# Editing an antibody against an archaeal thioesterase

The target is a thioesterase from Archaea, or possibly one domain of it: MLWMTSLDDFNFKVEIPIAWGDMDAFNHVNNTRFFRYFETARIRYFEKVGFIETMEKHSIGPILANISAKFIKPLFYPDIVTVGTRVTSIEPTQFVMEYIIESHSKGIAAIGESKIVVYDYKSSEITTLPDTVRTRIREIDSI

The starting design is an antibody Fv, the paired variable domains of a heavy and a light chain: VH: QVQLQESGPGLVKPSETLSLTCTVSGFSDDDSMNHWVRQAPGKGLEWLGVILGKEVLGYNTPFTSRLTISVDTSKNQFSLKLSSVTAADTAVYYCARYDKKDGLHWGQGTLVTVSS VL: EIVLTQSPDFQSVTPKEKVTITCRASQSVNKKLHWYQQKPDQSPKLLIKHASELQSGIPSRFSGSGSGTDFTLTINSLEAEDAATYYCQQTRSRQGTFGQGTKLEIK

In silico complex, binder last:
Amino acid sequence: MLWMTSLDDFNFKVEIPIAWGDMDAFNHVNNTRFFRYFETARIRYFEKVGFIETMEKHSIGPILANISAKFIKPLFYPDIVTVGTRVTSIEPTQFVMEYIIESHSKGIAAIGESKIVVYDYKSSEITTLPDTVRTRIREIDSI
Amino acid sequence: QVQLQESGPGLVKPSETLSLTCTVSGFSDDDSMNHWVRQAPGKGLEWLGVILGKEVLGYNTPFTSRLTISVDTSKNQFSLKLSSVTAADTAVYYCARYDKKDGLHWGQGTLVTVSS
Amino acid sequence: EIVLTQSPDFQSVTPKEKVTITCRASQSVNKKLHWYQQKPDQSPKLLIKHASELQSGIPSRFSGSGSGTDFTLTINSLEAEDAATYYCQQTRSRQGTFGQGTKLEIK
């Protein structure tokens, strides 16, 4: 619920400078680049909670099952965005993440949501989220 | 100072569409989240949905099939349509607006009665 | 879905007494918990934002505390004008839910 929601509601955030080349021929950041900003924040989050480590050491990692965005305002170069991301729902083999993109100059530019499935890449099967990662997620997002 | 005022018919027949408008004045920014909330007589508050700019950010789950929230920026208004109403939809309907600069503001509320 | 349960549902209180109202969340809402006052035939009025932030214009006898799942609204010396129904609201989830309410009446 976004009653009094702002970037301050997210415990994990990254800053991303908008690149001049992120703009398309219509002189604003192409919508596909918003998904790249989500991805940057998501990967940094996974590094923080040790999920990249479990992928490297044990081949247990994420699959992005779906992702969606609502585009609120256009973005332009030059600007810096801060992207907040958090886990809002966590189950044994999957979890849901939310995203907010806030422009330093224009305010809230987009919100997003994704579903992440935990996968064992050696066996090619869905598996459970490792307890160490689950605990770190619960600590960061207070769930 | 931000002010909100609900308007619309106070009486709606069962199976028809409840339609309300919230007029907003005195605001300073477009980063405002605009909400609809209702309260059945003698009951608690029930959130219905929220819109930011022209984008609906969410509806309360029981209402997803019946509820539409929209904006008319030229009139500084946002609106609610609730279809297929029953007596259970009788309530005081409030609009509310969160402005990062000016905080949270509520309208006075308007009673809508669903009766044949 | 995050369910908020308030306690008590109703309390008859004497002026000048300290009143404590609790709100328990079914899962952690961090500090995304807010308190409202609603008098008869009036719209809700935000008292406390983010568990403990007293809003401008709200008397200092009101305070809030808590984090996670357990939250408290305290009225340190009750005034007659404080007779109202009080609601907690969480905004951690997309659906933002309210507690069932606590009605305070003056003896």

Numbering runs sequentially along each chain and follows no antibody scheme. All structures and binding outcomes here are computer predictions, not measurements.

The site centers on the target's N-terminal loop. Target W3 sits between the antibody chains, among heavy-chain H35, V37 and W47 and light-chain Q89 and T91, with target L2 and M4 held on either side. Nearby, CDR-H2 covers a hydrophobic patch formed by target I72, I108 and I111, while salt bridges reach target D9, K73, E102 and E113.

Each mutant is made from, and compared with, the parent: the best design so far.

## Heavy-chain G to D at position 53

With G to D at heavy-chain position 53, predicted binding is essentially unchanged. This CDR-H2 glycine has no consistent contact with the target, and the aspartate only grazes target I72 and K73. The added side chain seems tolerated, but the parent stays as it is.

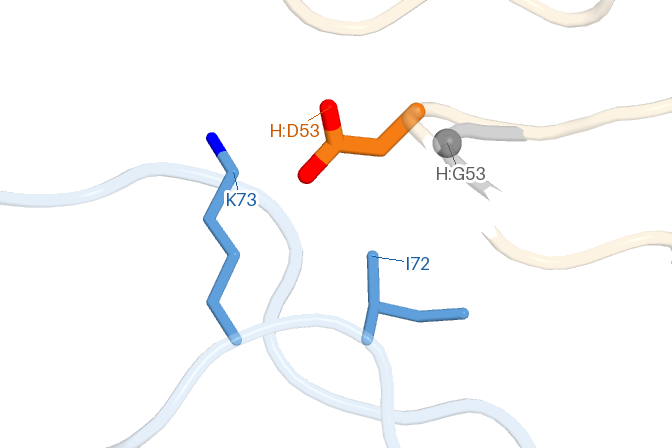
Heavy-chain G to D at position 53 beside target I72 and K73, with the old side chain in gray, the new one in orange and target residues in blue. Only one of the repeated predictions is pictured each time, with dashes for its possible hydrogen bonds; only those that persist from model to model count as bonds in the text.

## Heavy-chain V to M at position 56, light-chain N to Y at position 30

Together, these edits are predicted to destabilize the complex severely. In the parent, heavy-chain V56 makes a backbone hydrogen bond to target K70, and light-chain N30 rests against target S142. Both replacements are larger and may crowd the interface, but the mutant has no reliable pose, and neither edit can be blamed alone.

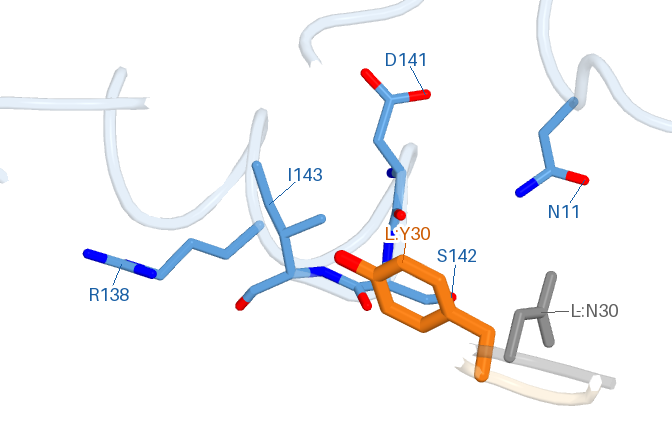
Light-chain N to Y at position 30, overlaid on the parent's pose near target D141, S142 and I143.

## Heavy-chain L to V at position 52

Predicted binding is much weaker after L to V at heavy-chain position 52. The leucine lies against target I72 and I108. Valine is also hydrophobic, but it is shorter and branches next to the backbone, so it may fit the patch poorly. That is an inference, since the mutant's placement is uncertain.

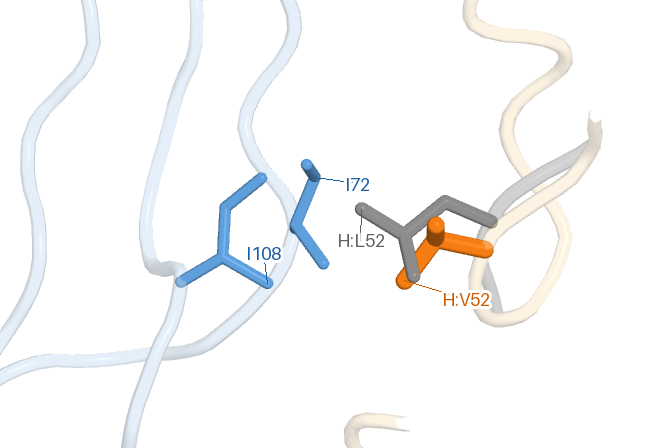
Heavy-chain L to V at position 52, with target I72 and I108.

## Heavy-chain D to M at position 31 and E to F at position 55

This pair is computed to be highly unfavorable. Heavy-chain D31, in CDR-H1, forms a salt bridge with target K73, touches target G107 and hydrogen bonds to the backbone of target I108. Heavy-chain E55 leans on target I72. Methionine cannot reproduce the aspartate's polar interactions, although with two edits and no dependable structure the cause stays open.

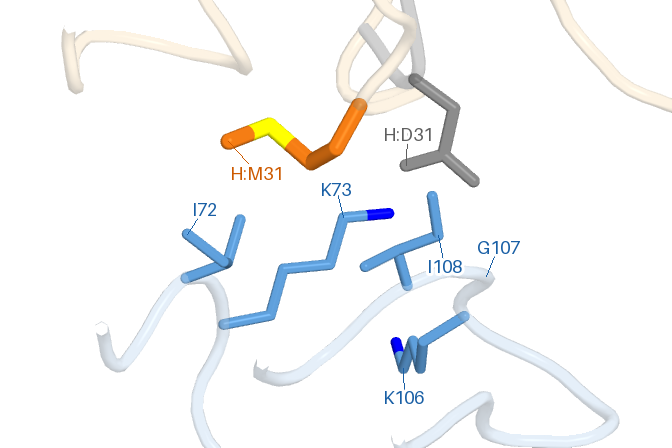
Heavy-chain D to M at position 31, near target K73, G107 and I108.

## Heavy-chain L to V at position 57 and A to G at position 96

Shortening both side chains makes predicted binding far weaker. Heavy-chain L57 spans target L2 and I111, linking the N-terminal loop to the hydrophobic patch, while heavy-chain A96 just brushes target W3. Either edit could leave a gap, and glycine could also loosen the base of CDR-H3. The new contacts are unresolved.

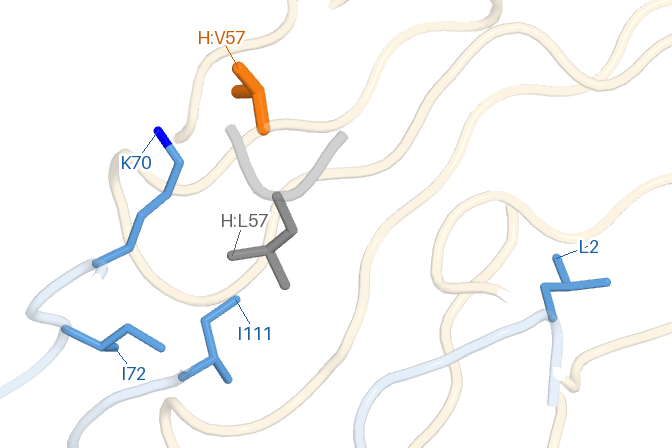
Heavy-chain L to V at position 57, among target L2, K70, I72 and I111.

## Heavy-chain L to M at position 57, light-chain G to V at position 96

The combination is predicted to destabilize the complex. Methionine puts a more flexible chain where leucine meets target L2 and I111, and valine adds bulk where light-chain G96 lightly touches target W3. No trustworthy pose emerges, and the two effects cannot be separated.

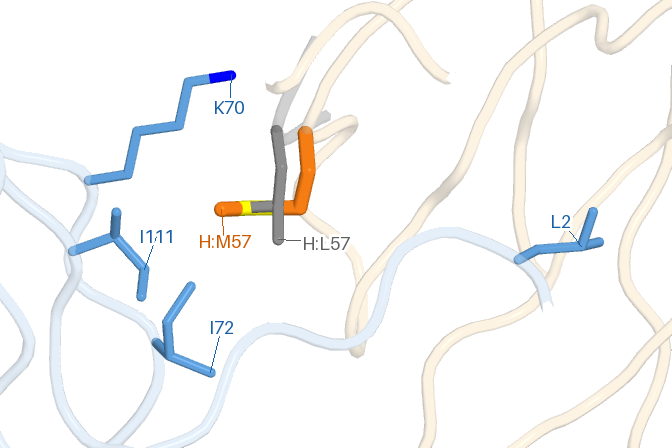
Heavy-chain L to M at position 57, with target L2, K70, I72 and I111.

## Light-chain R to Y at position 94

On its own, R to Y at light-chain position 94 is computed to be strongly unfavorable. The CDR-L3 arginine forms a salt bridge with target E113, which a neutral tyrosine cannot keep. The lost charge or the ring's shape may be responsible, as where the tyrosine settles is unclear.

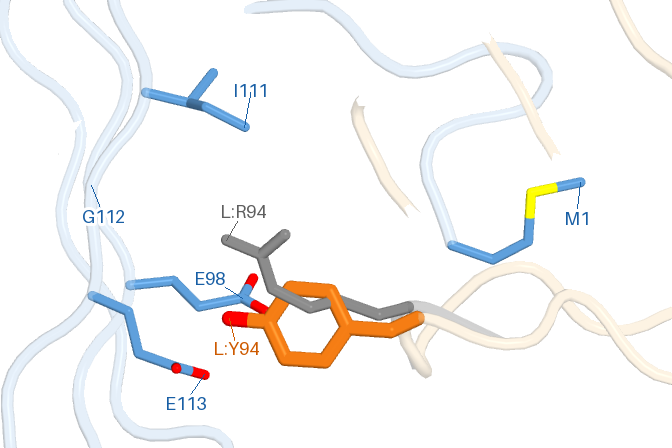
Light-chain R to Y at position 94, overlaid on the parent's pose near target M1, I111 and E113.

## Heavy-chain A to F at position 96

Predicted binding weakens sharply with A to F at heavy-chain position 96. The alanine sits at the edge of the pocket for target W3, making only glancing contact. The mutant cannot be placed with confidence, but a phenyl ring here plausibly takes space that the tryptophan or the antibody's own core needs.

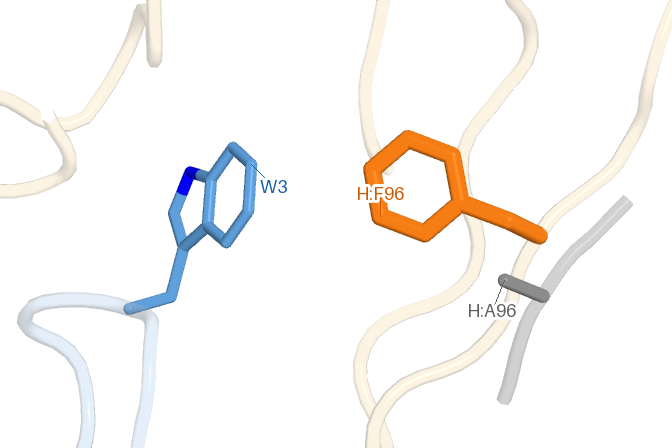
Heavy-chain A to F at position 96, next to target W3.

## Heavy-chain L to F at position 52, light-chain N to S at position 30

These edits are predicted to destabilize the complex greatly. A rigid ring replaces the leucine on target I72 and I108, and a shorter side chain replaces the asparagine beside target S142. The resulting geometry is uncertain. Together with the valine mutant, this suggests that heavy-chain position 52 prefers leucine's shape, though the light-chain edit may contribute.

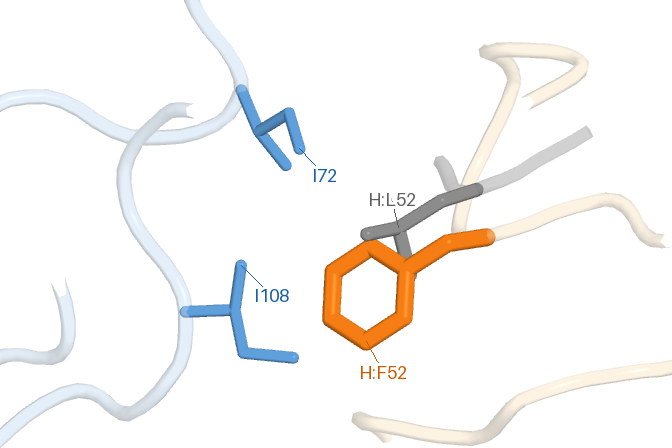
Heavy-chain L to F at position 52, with target I72 and I108.

## Heavy-chain K to V at position 100

The edit K to V at heavy-chain position 100 gives much weaker predicted binding. The lysine reaches from CDR-H3 to form a salt bridge with target E102. Valine has neither the length nor the charge for that, a likely explanation even without a settled structure for the mutant.

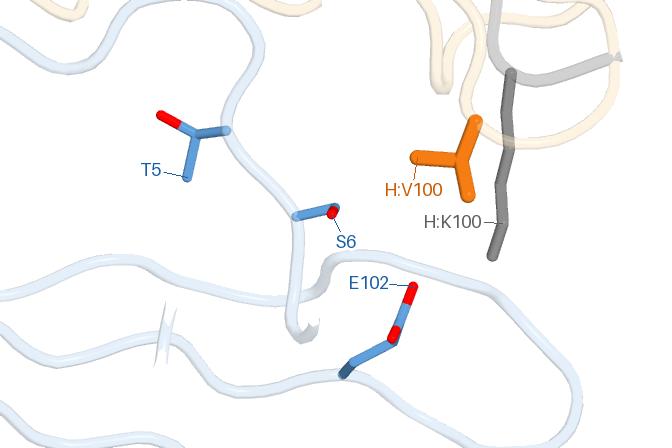
Heavy-chain K to V at position 100, near target T5, S6 and E102.

## Heavy-chain D to F at position 31

Made alone, D to F at heavy-chain position 31 is computed to be very unfavorable. Phenylalanine's side chain can neither pair with target K73 nor hydrogen bond to the backbone of target I108, and its own contacts are undetermined. Both mutants with a hydrophobic residue here fare badly, which suggests that the polar interactions matter.

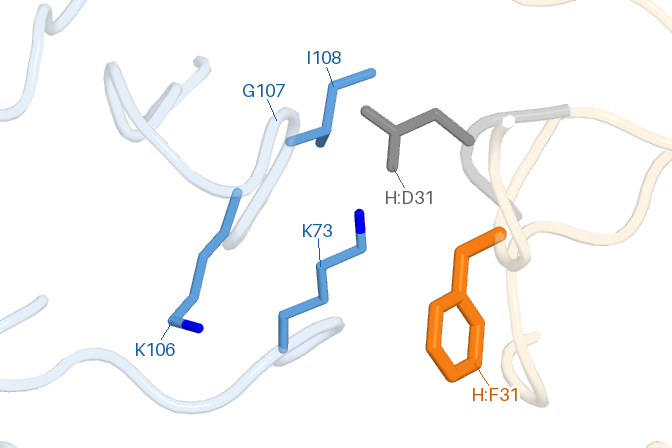
Heavy-chain D to F at position 31, beside target K73, K106, G107 and I108.

## Heavy-chain M to N at position 33, light-chain R to Y at position 94

Predicted binding is weaker for this pair. A polar asparagine replaces the methionine lying against target L2, and the tyrosine again removes the charge facing target E113. The setback is smaller than with the tyrosine alone, but with no reliable pose, the contacts do not explain why.

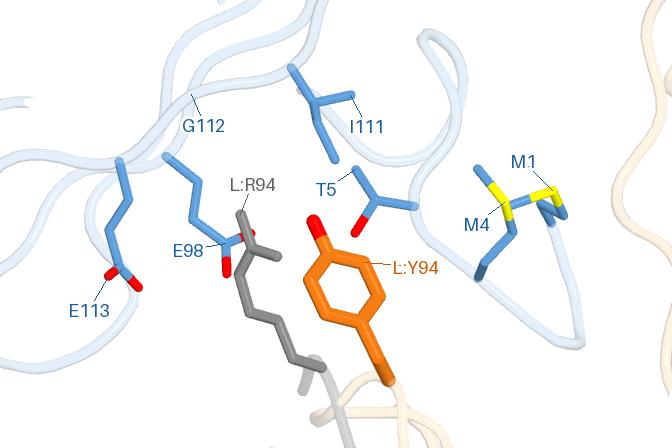
Light-chain R to Y at position 94, with target residues including M1, M4, T5 and E113.

## Heavy-chain K to F at position 100

A large destabilization is predicted for K to F at heavy-chain position 100. The ring's placement is unknown, but it fares as poorly as the much smaller valine. Both give up the salt bridge to target E102, which points to charge as the property this position needs.

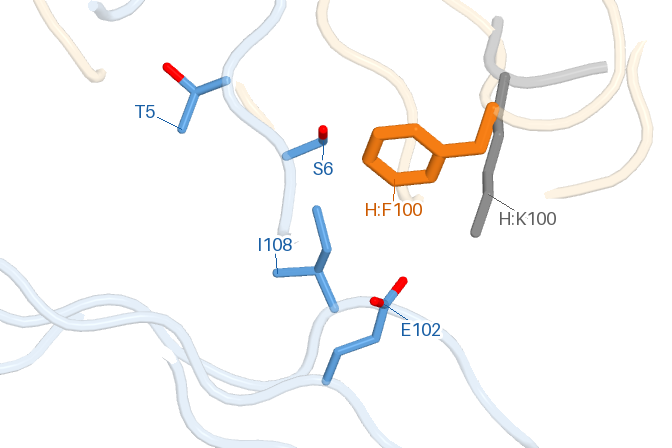
Heavy-chain K to F at position 100, near target T5, S6, E102 and I108.

## Light-chain Q to K at position 89

With Q to K at light-chain position 89, predicted binding is far weaker. The neutral glutamine lines the pocket around target W3. Burying a charge without a partner is generally costly and may be the problem here, although the mutant's structure is too uncertain to show it.

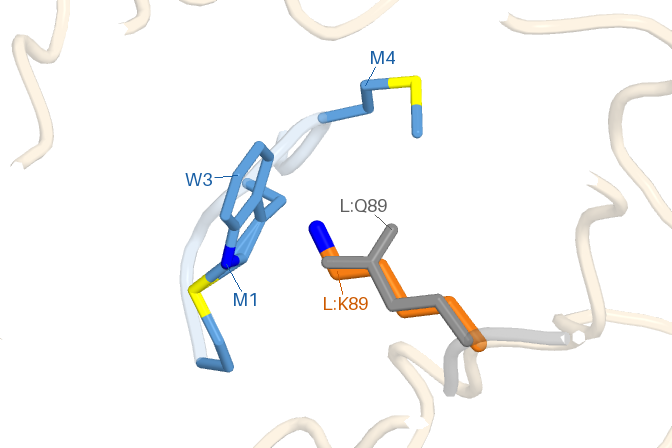
Light-chain Q to K at position 89, overlaid on the parent's pose beside target M1, W3 and M4.

## Heavy-chain G to D at position 53 and E to V at position 55

These two CDR-H2 edits are predicted to stabilize the complex greatly, and the mutant replaces the starting design as parent. Heavy-chain D53 again only skims target I72 and K73, while heavy-chain V55 rests on target I72, as the glutamate does before the edit.

Since the aspartate alone changes little, the valine appears decisive, at least in its company. A compact hydrophobic side chain suits an isoleucine surface better than a charged one, and it avoids having two acids close together in the loop. Valine is not tested alone, so the gain may need both edits.

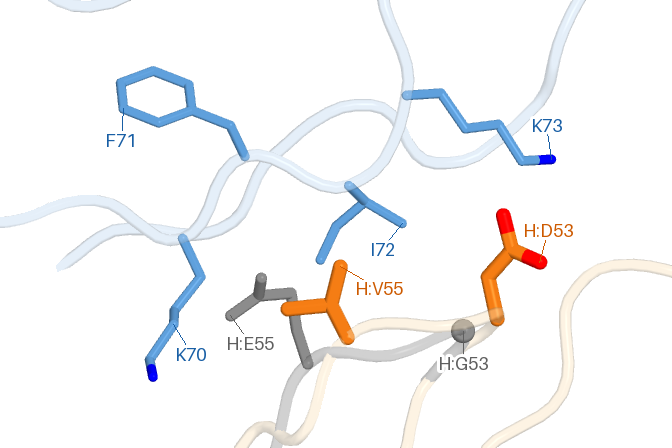
Heavy-chain E to V at position 55 and G to D at position 53, with target K70, F71, I72 and K73.

## Heavy-chain M to Y at position 33

Predicted binding is stronger with M to Y at heavy-chain position 33, and the edit is carried forward. The tyrosine keeps methionine's contact with target L2, extends to target W3 and T5, and hydrogen bonds to the backbone of that threonine. A ring with a polar tip seems well matched to a loop offering both hydrophobic side chains and exposed backbone. Elsewhere, heavy-chain D53 now settles against target I72.

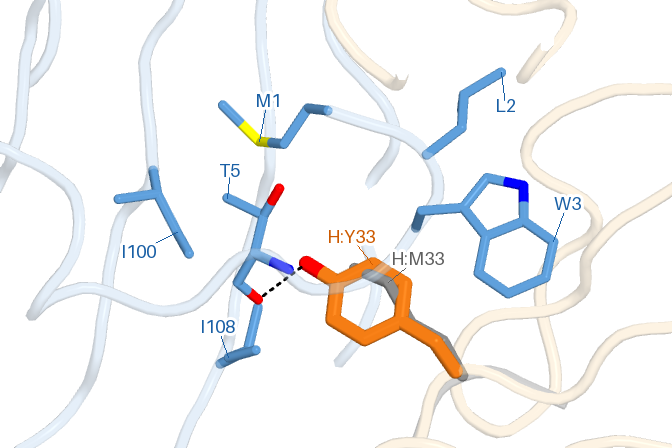
Heavy-chain M to Y at position 33, with target residues including L2, W3 and T5.

## Light-chain K to Y at position 32

The edit K to Y at light-chain position 32 is computed to be favorable and is kept. This CDR-L1 lysine pairs with target D9 in the starting design, but in the current parent it sits near the positively charged target R86. Tyrosine removes that likely repulsion and lies against target T88, and either change could help.

The effects spread: light-chain K31 gains a hydrogen bond to the backbone of target D141, and heavy-chain Y98 meets target T5, while heavy-chain Y33 loses its packing against target W3 and T5.

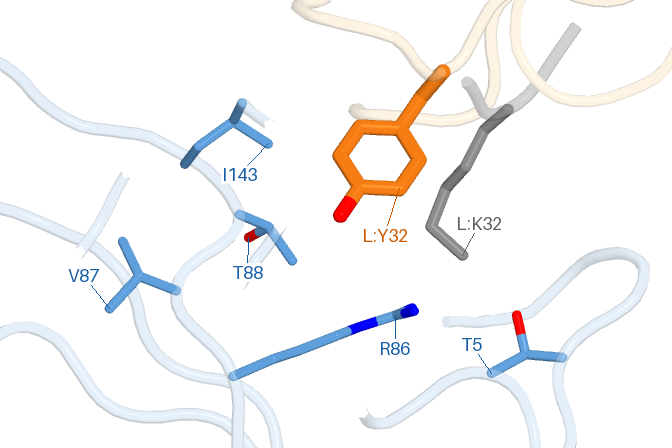
Light-chain K to Y at position 32, near target R86, V87 and T88.

## The final design

The best design overall carries heavy-chain M to Y at position 33, G to D at position 53 and E to V at position 55, plus light-chain K to Y at position 32. Its predicted binding is much stronger than the starting design's, and its interface is modelled with confidence.

Its sequence is: VH: QVQLQESGPGLVKPSETLSLTCTVSGFSDDDSYNHWVRQAPGKGLEWLGVILDKVVLGYNTPFTSRLTISVDTSKNQFSLKLSSVTAADTAVYYCARYDKKDGLHWGQGTLVTVSS VL: EIVLTQSPDFQSVTPKEKVTITCRASQSVNKYLHWYQQKPDQSPKLLIKHASELQSGIPSRFSGSGSGTDFTLTINSLEAEDAATYYCQQTRSRQGTFGQGTKLEIK

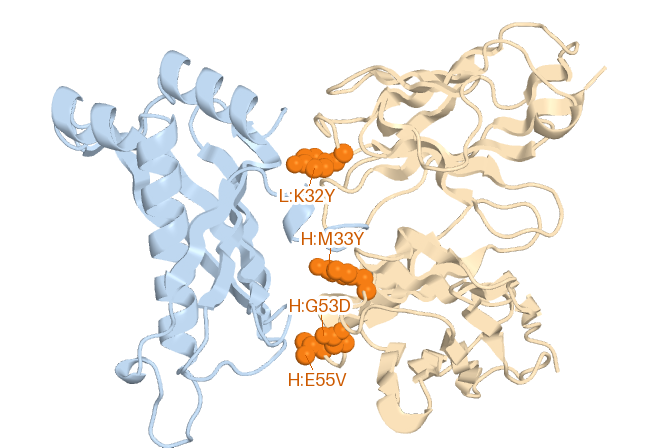
The whole final complex, with the target in pale blue, the antibody in pale orange and side chains that differ from the start as orange spheres.

## What this target wants from a binder

The predictions favor a snug, uncharged pocket for target W3, lined by heavy-chain H35, V37 and W47 and light-chain Q89 and T91. They disfavor a lysine at light-chain position 89 or a large ring at heavy-chain position 96. Beside the pocket, they prefer tyrosine at heavy-chain position 33, covering target L2 and bonding to the backbone of target T5.

Over target I72, I108 and I111, they favor aliphatic side chains: leucine at heavy-chain position 52, valine at 55 and, on the evidence of paired edits only, leucine at 57. Fit appears to matter as much as hydrophobicity.

Around the rim, they favor matched charges, with heavy-chain D31 facing target K73 and heavy-chain K100 facing target E102. Hydrophobic replacements at either position fare poorly. Heavy-chain D53 also pairs with target K73 in the final model. Arginine is preferred to tyrosine at light-chain position 94, though it ends up against target L2, so its initial salt bridge may not be the whole reason. Near target R86, the predictions favor a neutral tyrosine at light-chain position 32 over another positive charge.